# Refining a minibinder against a putative quinol monooxygenase from Paenibacillus

Target sequence: MIMIQAHMYVHPSEREDFLEQIGILQRKTREEAGNLCCLLYEAVEEKNTFVSIEKWRNQAALNRHNNTDHFVGFFQIADGYWVKPFKAEVHEVPDAYEEAGTADKAEAETEMEAEAEEGAEAGEEAAAEAEPRQEAHQSSSADAV

Starting binder, 63 residues: LAYDPEFNLRLRKTVDPSGTRSVTFELPPGLDPEIIKMLLQAHATDVTPEEFFARLRRYRRRR

Backbone model:
Amino acid sequence: MIMIQAHMYVHPSEREDFLEQIGILQRKTREEAGNLCCLLYEAVEEKNTFVSIEKWRNQAALNRHNNTDHFVGFFQIADGYWVKPFKAEVHEVPDAYEEAGTADKAEAETEMEAEAEEGAEAGEEAAAEAEPRQEAHQSSSADAV
Amino acid sequence: LAYDPEFNLRLRKTVDPSGTRSVTFELPPGLDPEIIKMLLQAHATDVTPEEFFARLRRYRRRR
Repeated sequence: MIMIQAHMYVHPSEREDFLEQIGILQRKTREEAGNLCCLLYEAVEEKNTFVSIEKWRNQAALNRHNNTDHFVGFFQIADGYWVKPFKAEVHEVPDAYEEAGTADKAEAETEMEAEAEEGAEAGEEAAAEAEPRQEAHQSSSADAV
Repeated sequence: LAYDPEFNLRLRKTVDPSGTRSVTFELPPGLDPEIIKMLLQAHATDVTPEEFFARLRRYRRRR
């Protein structure tokens, strides 16, 4: 799995065009095979400071992404947005770690099922969702259409 | 941390104990999208930052 953090420091006058253009890029990126995540965040502490978080299944998926018209087209115009240099951090997680992560996910799913079984009391709480039915007097009022 | 004055480019390549390969870089103005692509893929190479910079210089000379 490959994770990318792209730090973008946008000129205040370019904010709206930047948001439009990166929105197009990210929507098309999320449609690509092997894209696991593509989201944009703005720093609460610093307006017009953004980070994009991307996750890719493997190197082949990232290579295809870097050859797309939406990637190339964005970076042909992006230089005009930056008040400070664009900064990227790229992390490649090895396959052996990904296999262990898959096992951990399967284990977490099993634990969730076990918690749901222990939360058979939560299934009783789901039966307690029928408590709104005990408030049927209010529902009868709503039926006065 | 490696620096190339010709590109005004700072790049760091690391491998942690888990085997995670990482690259961090800042983009100077005026780089074409192909160089940006090469930088975003630099983690997938085993070359040193200095050899990576030599690849960038060869690319630019052919243009």

The site on the monooxygenase combines an exposed strand edge with a neighboring helical surface. The binder's third strand pairs with that edge: binder R21, V23, F25 and L27 form backbone hydrogen bonds with target E92, V90, A88 and F86, respectively. The binder's first helix covers target F71 and F75 and forms hydrogen bonds with target Q59, N63 and N67. The loop between strand and helix reaches target D79.

All structures and binding effects described here come from computation rather than experiment. Each step makes one or two substitutions in the parent, the best design so far, and only a predicted improvement replaces it.

## The paired strand and the first helix

Step 1. With R21A+K37R, the binder is predicted to bind less avidly. Alanine keeps the backbone pairing with target E92 but gives up the salt bridge and side-chain contact that R21 makes there. Binder R37 retains lysine's contacts with target N66 and N67 and adds a hydrogen bond to the N66 backbone, while binder P33 loses touch with target F75. The missing charge pair is a plausible cause, although the two substitutions are not tested separately.

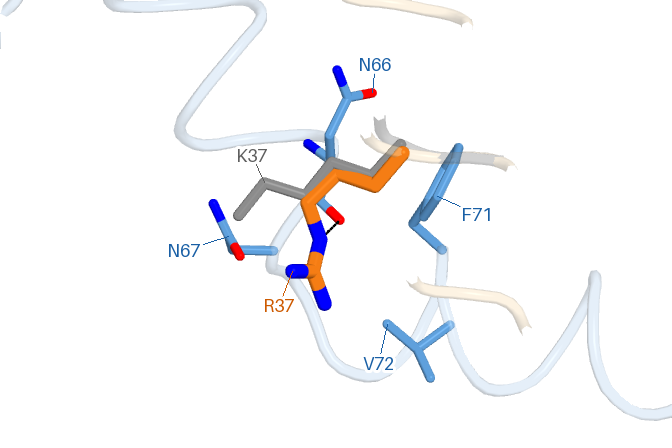
K37R beside target N66, N67, F71 and V72, with the old side chain in gray, the new one in orange and the target's residues in blue. In every panel, a dashed line is a polar contact in that particular model; a bond that most other predictions lack is treated as absent in the text.

Step 2. The computed verdict on I36V is affinity-neutral. Valine is one carbon smaller than isoleucine but still rests against target F75, and binder T20 picks up a contact with target V93. Either branched hydrophobic residue seems adequate for this aromatic surface. The parent keeps I36.

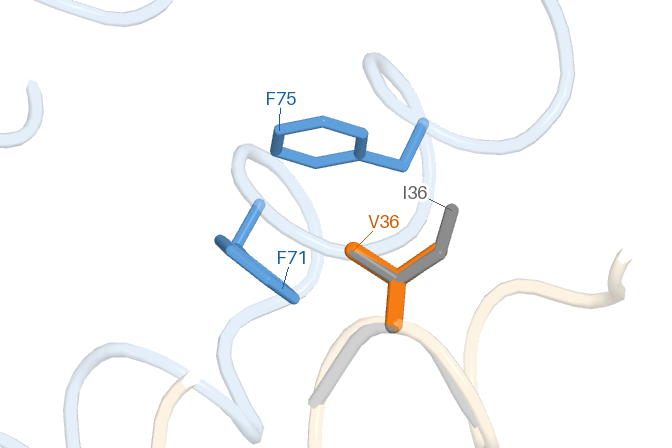
I36V next to target F71 and F75.

Step 3. F25W+L40I is expected to weaken binding greatly. In the parent, binder F25 lies against target A88, and binder L40 against target F71. The variant cannot be placed reliably on the target, so there are no new contacts to read. Tryptophan needs more room than phenylalanine, and isoleucine branches closer to the backbone than leucine, so together they may spoil the fit despite remaining hydrophobic.

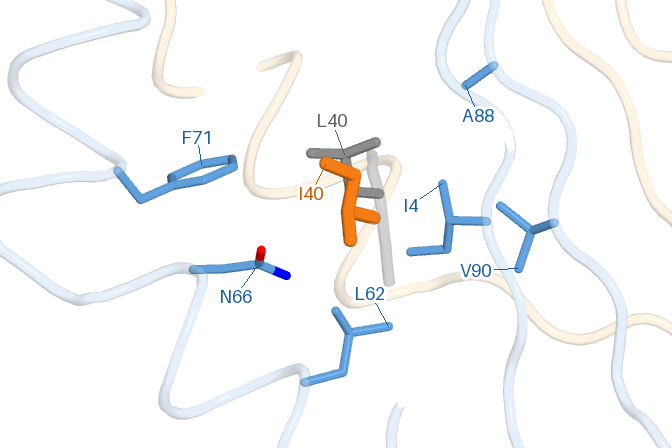
L40I among target I4, L62, N66, F71, A88 and V90.

Step 4. With R21F+F25P, predicted binding is far less avid. Again, no dependable bound arrangement emerges. Phenylalanine cannot reproduce arginine's salt bridge to target E92. Proline lacks the amide hydrogen used in strand pairing, and it lands just where the binder pairs with target A88. Either change could account for the loss.

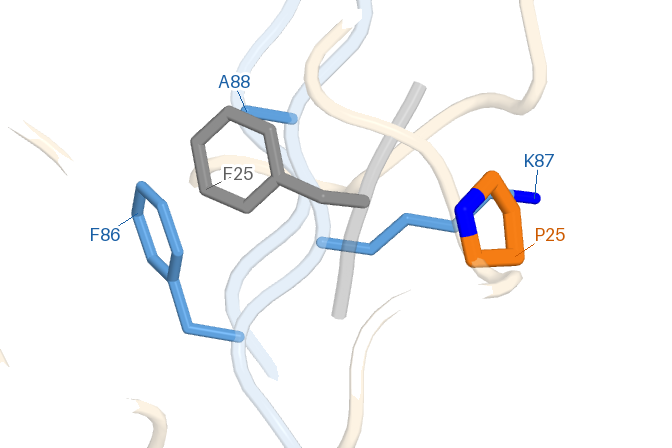
F25P, overlaid on the parent's pose, near target F86, K87 and A88.

Step 5. V23I+F25W is modelled as affinity-reducing. Both positions keep their backbone hydrogen bonds, and W25 still touches target A88. Binder I23 even adds a contact with target V90, as does binder Q41 with target N63. These contacts do not explain the decline. Crowding by two larger side chains is one possibility, and a reminder that extra contact need not mean a better fit.

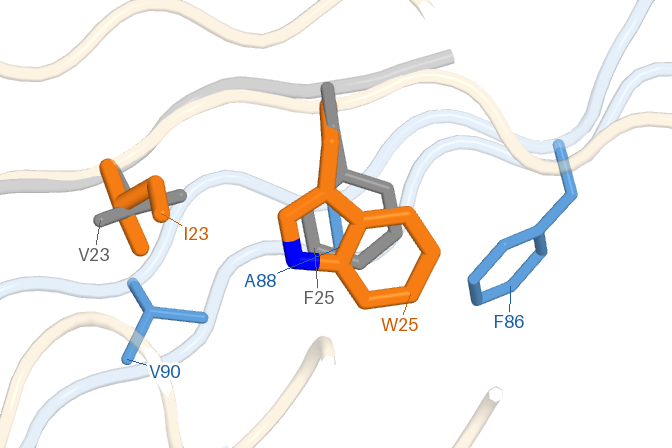
V23I and F25W along target F86, A88 and V90.

Step 6. F25W+E26R is expected to weaken binding. The binder adopts a different pose, in which W25 leaves target A88 and leans on target F75 and F86. Binder E26 lies against target K87 in the parent, whereas R26 finds no stable partner, perhaps because like charges repel. All three variants containing F25W have fallen behind, which casts suspicion on tryptophan, though it never appears alone.

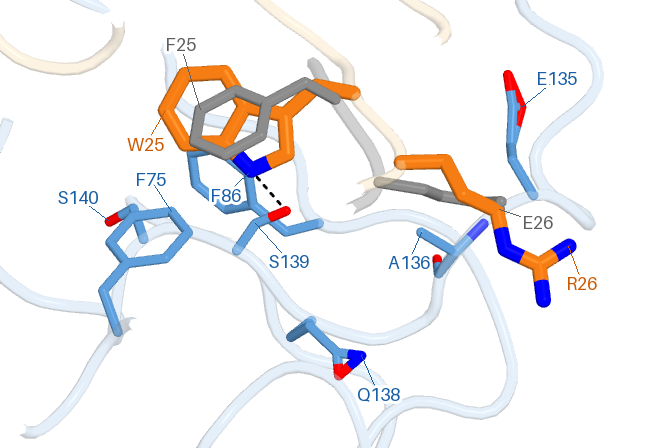
F25W and E26R with target F75, F86 and nearby residues of the C-terminal region, including E135 and Q138.

Step 7. With V23A, the binder is predicted to bind more avidly. Alanine preserves the backbone hydrogen bond to target V90, which is valine's only steady contact. Nearby, binder T20 now touches target E92 and binder R21 gains another hydrogen bond to it, although binder A44 eases away from target Q59. The smaller side chain may let this end of the strand settle more closely. V23A is carried forward into the new parent.

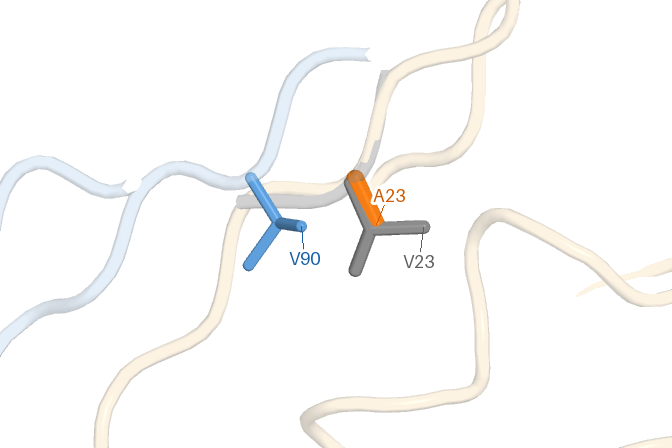
V23A opposite target V90.

## The binder's helices

Step 8. Q41F+R55W is computed to reduce affinity. Binder Q41 forms a hydrogen bond with target N63, which phenylalanine cannot supply, and F41 instead meets target Q59 and A116. In the second helix, W55 reaches target E131, where R55 has no lasting contact. The pose shifts, and binder R21 loses its recently gained hydrogen bond. The new aromatic contacts appear to be poor compensation for the polar ones they displace.

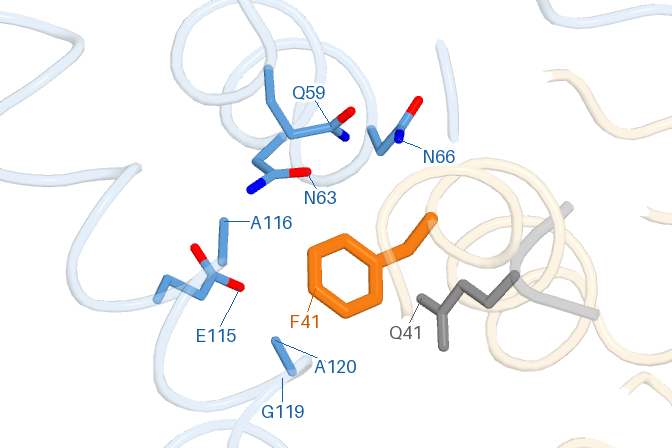
Q41F with target Q59, N63, N66 and residues around A116.

Step 9. R62A is expected to leave binding much as it is. Neither arginine nor alanine at this second-helix position engages the target consistently, which probably explains the indifference. The pose shifts and binder T24 gains a contact with target K87, with no clear benefit. The parent keeps R62.

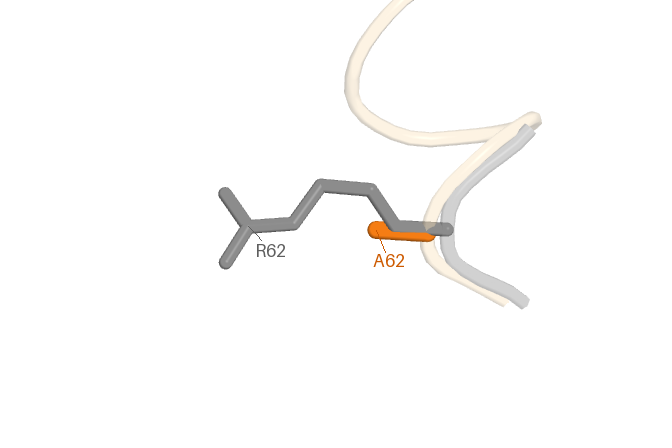
R62A, with no target residue near enough to be drawn.

## Side chains along the strand edge

Step 10. With T20L+A23K, the binder is predicted to hold the target less avidly. L20 keeps threonine's contact with target E92 and extends to target P94, while K23 maintains the backbone bond to target V90. The binder shifts, however, restoring contact between its A44 and target Q59 but breaking the hydrogen bond from its Q41 to target N63. A long, charged residue at position 23 may undo the advantage of alanine, though T20L could also contribute.

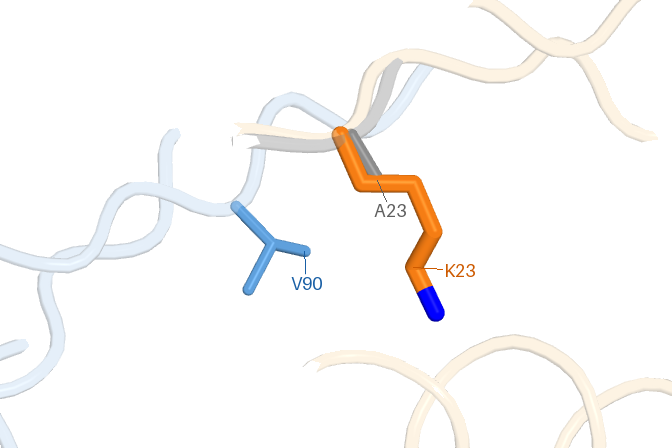
A23K opposite target V90.

Step 11. The computed verdict on R21K+E26R is strongly affinity-reducing. The variant has no trustworthy placement, so any explanation must come from the parent. There, binder R21 pairs with acidic target E92, and binder E26 sits beside basic target K87. Lysine conserves the first charge but lacks arginine's broad hydrogen-bonding group, and E26R reverses the second. The strand may depend on this complementary pattern of charges.

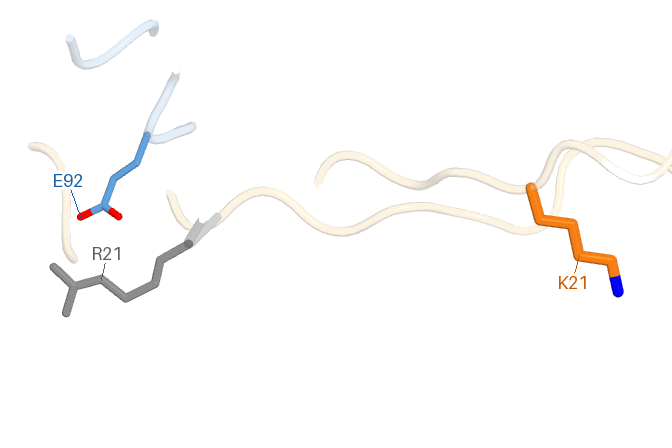
R21K, overlaid on the parent's pose, beside target E92.

Step 12. R21I+A23E is expected to weaken binding severely. The modelled complex is too uncertain to yield contacts. Isoleucine removes the positive partner of target E92, while glutamate brings a negative charge next to hydrophobic target V90. Both are plausible liabilities. Every variant that replaces R21 has fared worse, though always with a second substitution present.

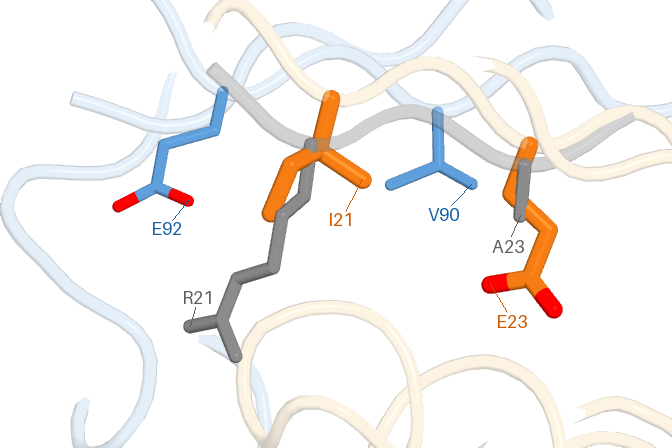
R21I and A23E with target V90 and E92.

## The polar helical patch and the middle of the strand

Step 13. With K37R+Q41L, modelled binding is less avid. R37 still lies against target N66 and N67, and L41 touches target N63, but the parent's hydrogen bonds to N67 and N63 are gone. The pose shifts, and binder R21 also loses its extra hydrogen bond to target E92. Taken with step 8, this suggests that the asparagine-rich patch prefers a polar partner at position 41.

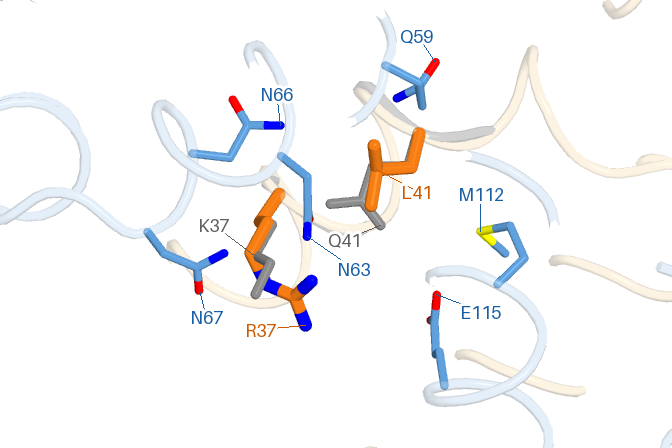
K37R and Q41L facing target Q59, N63, N66 and N67, with M112 and E115 nearby.

Step 14. T24I+F25N is predicted to be sharply affinity-reducing. In the parent, binder T24 contacts target E89 and binder F25 covers target A88, but the variant settles into no credible complex. Isoleucine removes a hydroxyl beside an acidic residue, and asparagine replaces a large hydrophobic ring with a small polar group. Losing the ring may leave a gap in the interface, although its share of the effect is unknown.

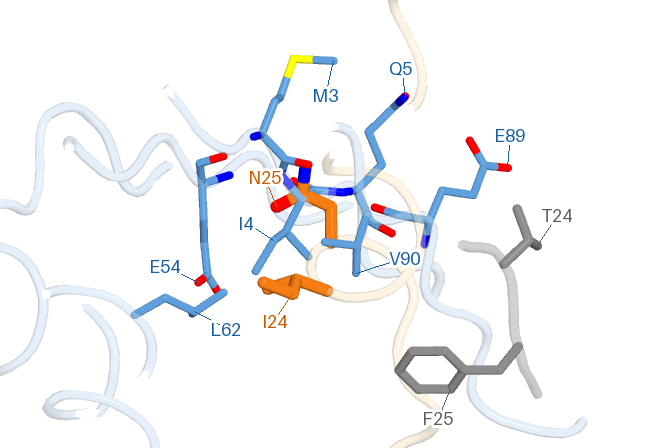
T24I and F25N, overlaid on the parent's pose, with target residues including I4, L62, E89 and V90.

## The connecting loop and the margins of the site

Step 15. G30P+L31M is expected to improve binding greatly. Binder L31 only grazes target D79, whereas M31 nestles among target F75, A78, D79, W82 and F86. It also takes over the backbone hydrogen bond to D79 from position 30, where proline now makes only a glancing contact. As the pose shifts, binder T24, F25 and P28 gain contacts with target K87, F86 and P85, respectively, and binder L27 stops resting against F86.

Methionine's flexible, unbranched chain and polarizable sulfur suit an aromatic pocket, and proline may stiffen the loop in a useful shape. The gain belongs to the pair, since neither is tried alone. Both join V23A in the new parent.

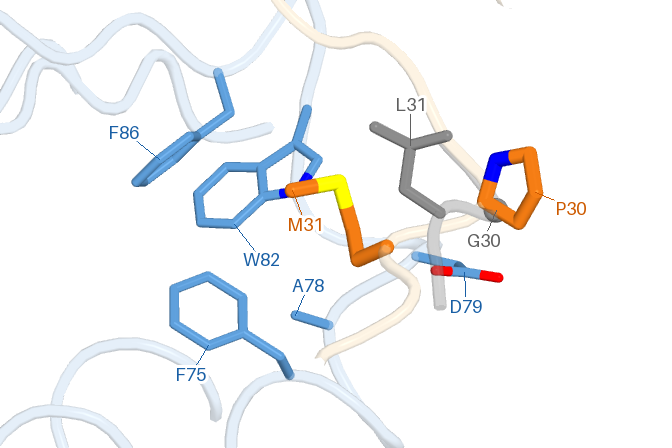
G30P and L31M with target F75, A78, D79, W82 and F86.

Step 16. With T20N+I36V, the binder is predicted to bind more avidly. N20 touches target E92 as threonine does, and V36 meets target F71 and F75 as isoleucine does. The pose shifts, with some contact lost between binder M31 and target A78 and between binder Q41 and target N63. Nothing in these contacts accounts for the gain. The neutral result for I36V in step 2 hints at a role for T20N, but that comparison involves a different parent. Both substitutions are carried forward.

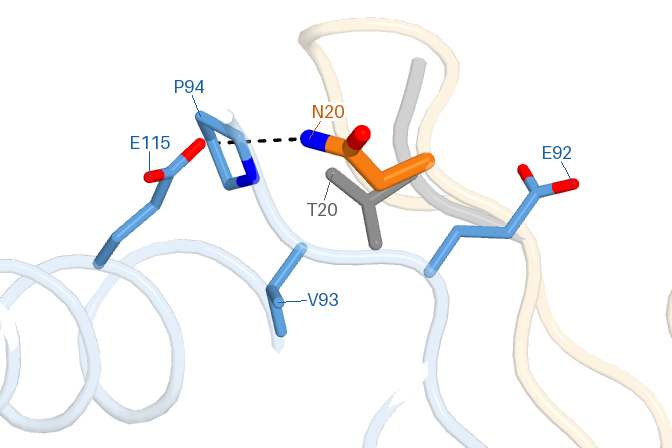
T20N near target E92, V93, P94 and E115.

Step 17. P28D+A44G is modelled as affinity-reducing. D28 keeps proline's contact with target P85, G44 loses alanine's faint contact with target Q59, and the pose shifts. Such small differences explain little. The cost may lie in flexibility, since removing proline loosens a loop and introducing glycine tends to destabilize a helix. The parent is retained.

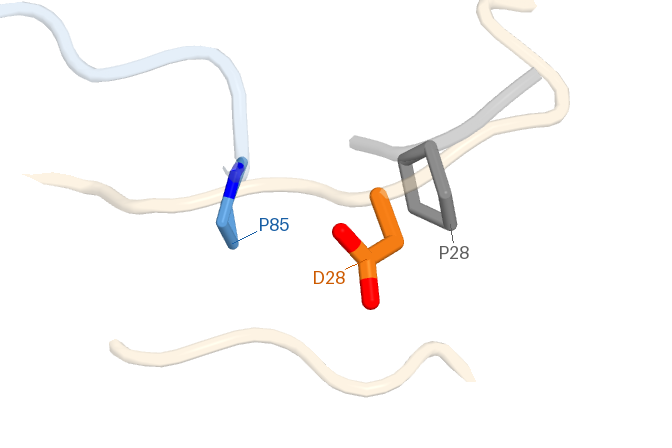
P28D beside target P85.

## The whole interface

The best design comes from step 16 and carries T20N+V23A+G30P+L31M+I36V. Its interface is modelled with confidence, and its predicted binding is far better than that of the starting binder.

Final sequence: LAYDPEFNLRLRKTVDPSGNRSATFELPPPMDPEIVKMLLQAHATDVTPEEFFARLRRYRRRR

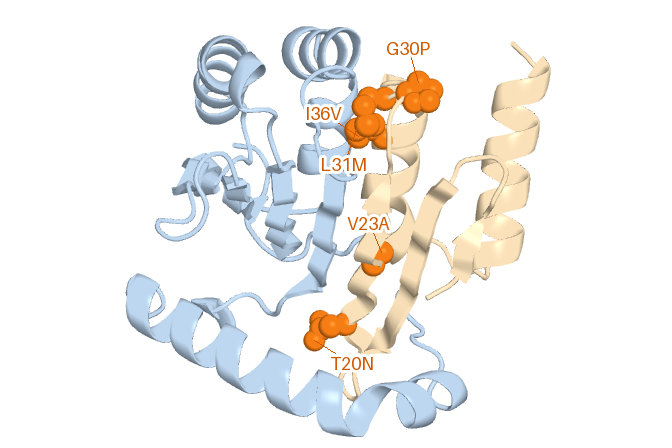
The final complex, with the target in pale blue, the binder in pale orange and the side chains that differ from the start as orange spheres.

The predictions favor a binder whose strand stays paired with target F86, A88, V90 and E92. Along that strand, they favor arginine at binder position 21 for target E92, a small alanine at 23, phenylalanine at 25, and glutamate at 26 beside target K87. Of these preferences, only alanine at 23 rests on a substitution tested alone.

In the loop, they favor proline at 30 together with methionine at 31, which reaches the aromatic pocket of target F75, W82 and F86. The first helix does best with hydrophobic residues over target F71 and F75, namely valine or isoleucine at 36 and leucine at 40. Binder K37, Q41 and H43 supply polar partners for target N67, N63 and Q59. Asparagine at 20 is favored in combination with valine at 36.

Judging from the paired substitutions, the changes to avoid are replacing R21, adding bulk or charge at 23, exchanging F25 for tryptophan, proline or asparagine, reversing the charge at 26, making 41 hydrophobic, and loosening the backbone at 28 and 44 together.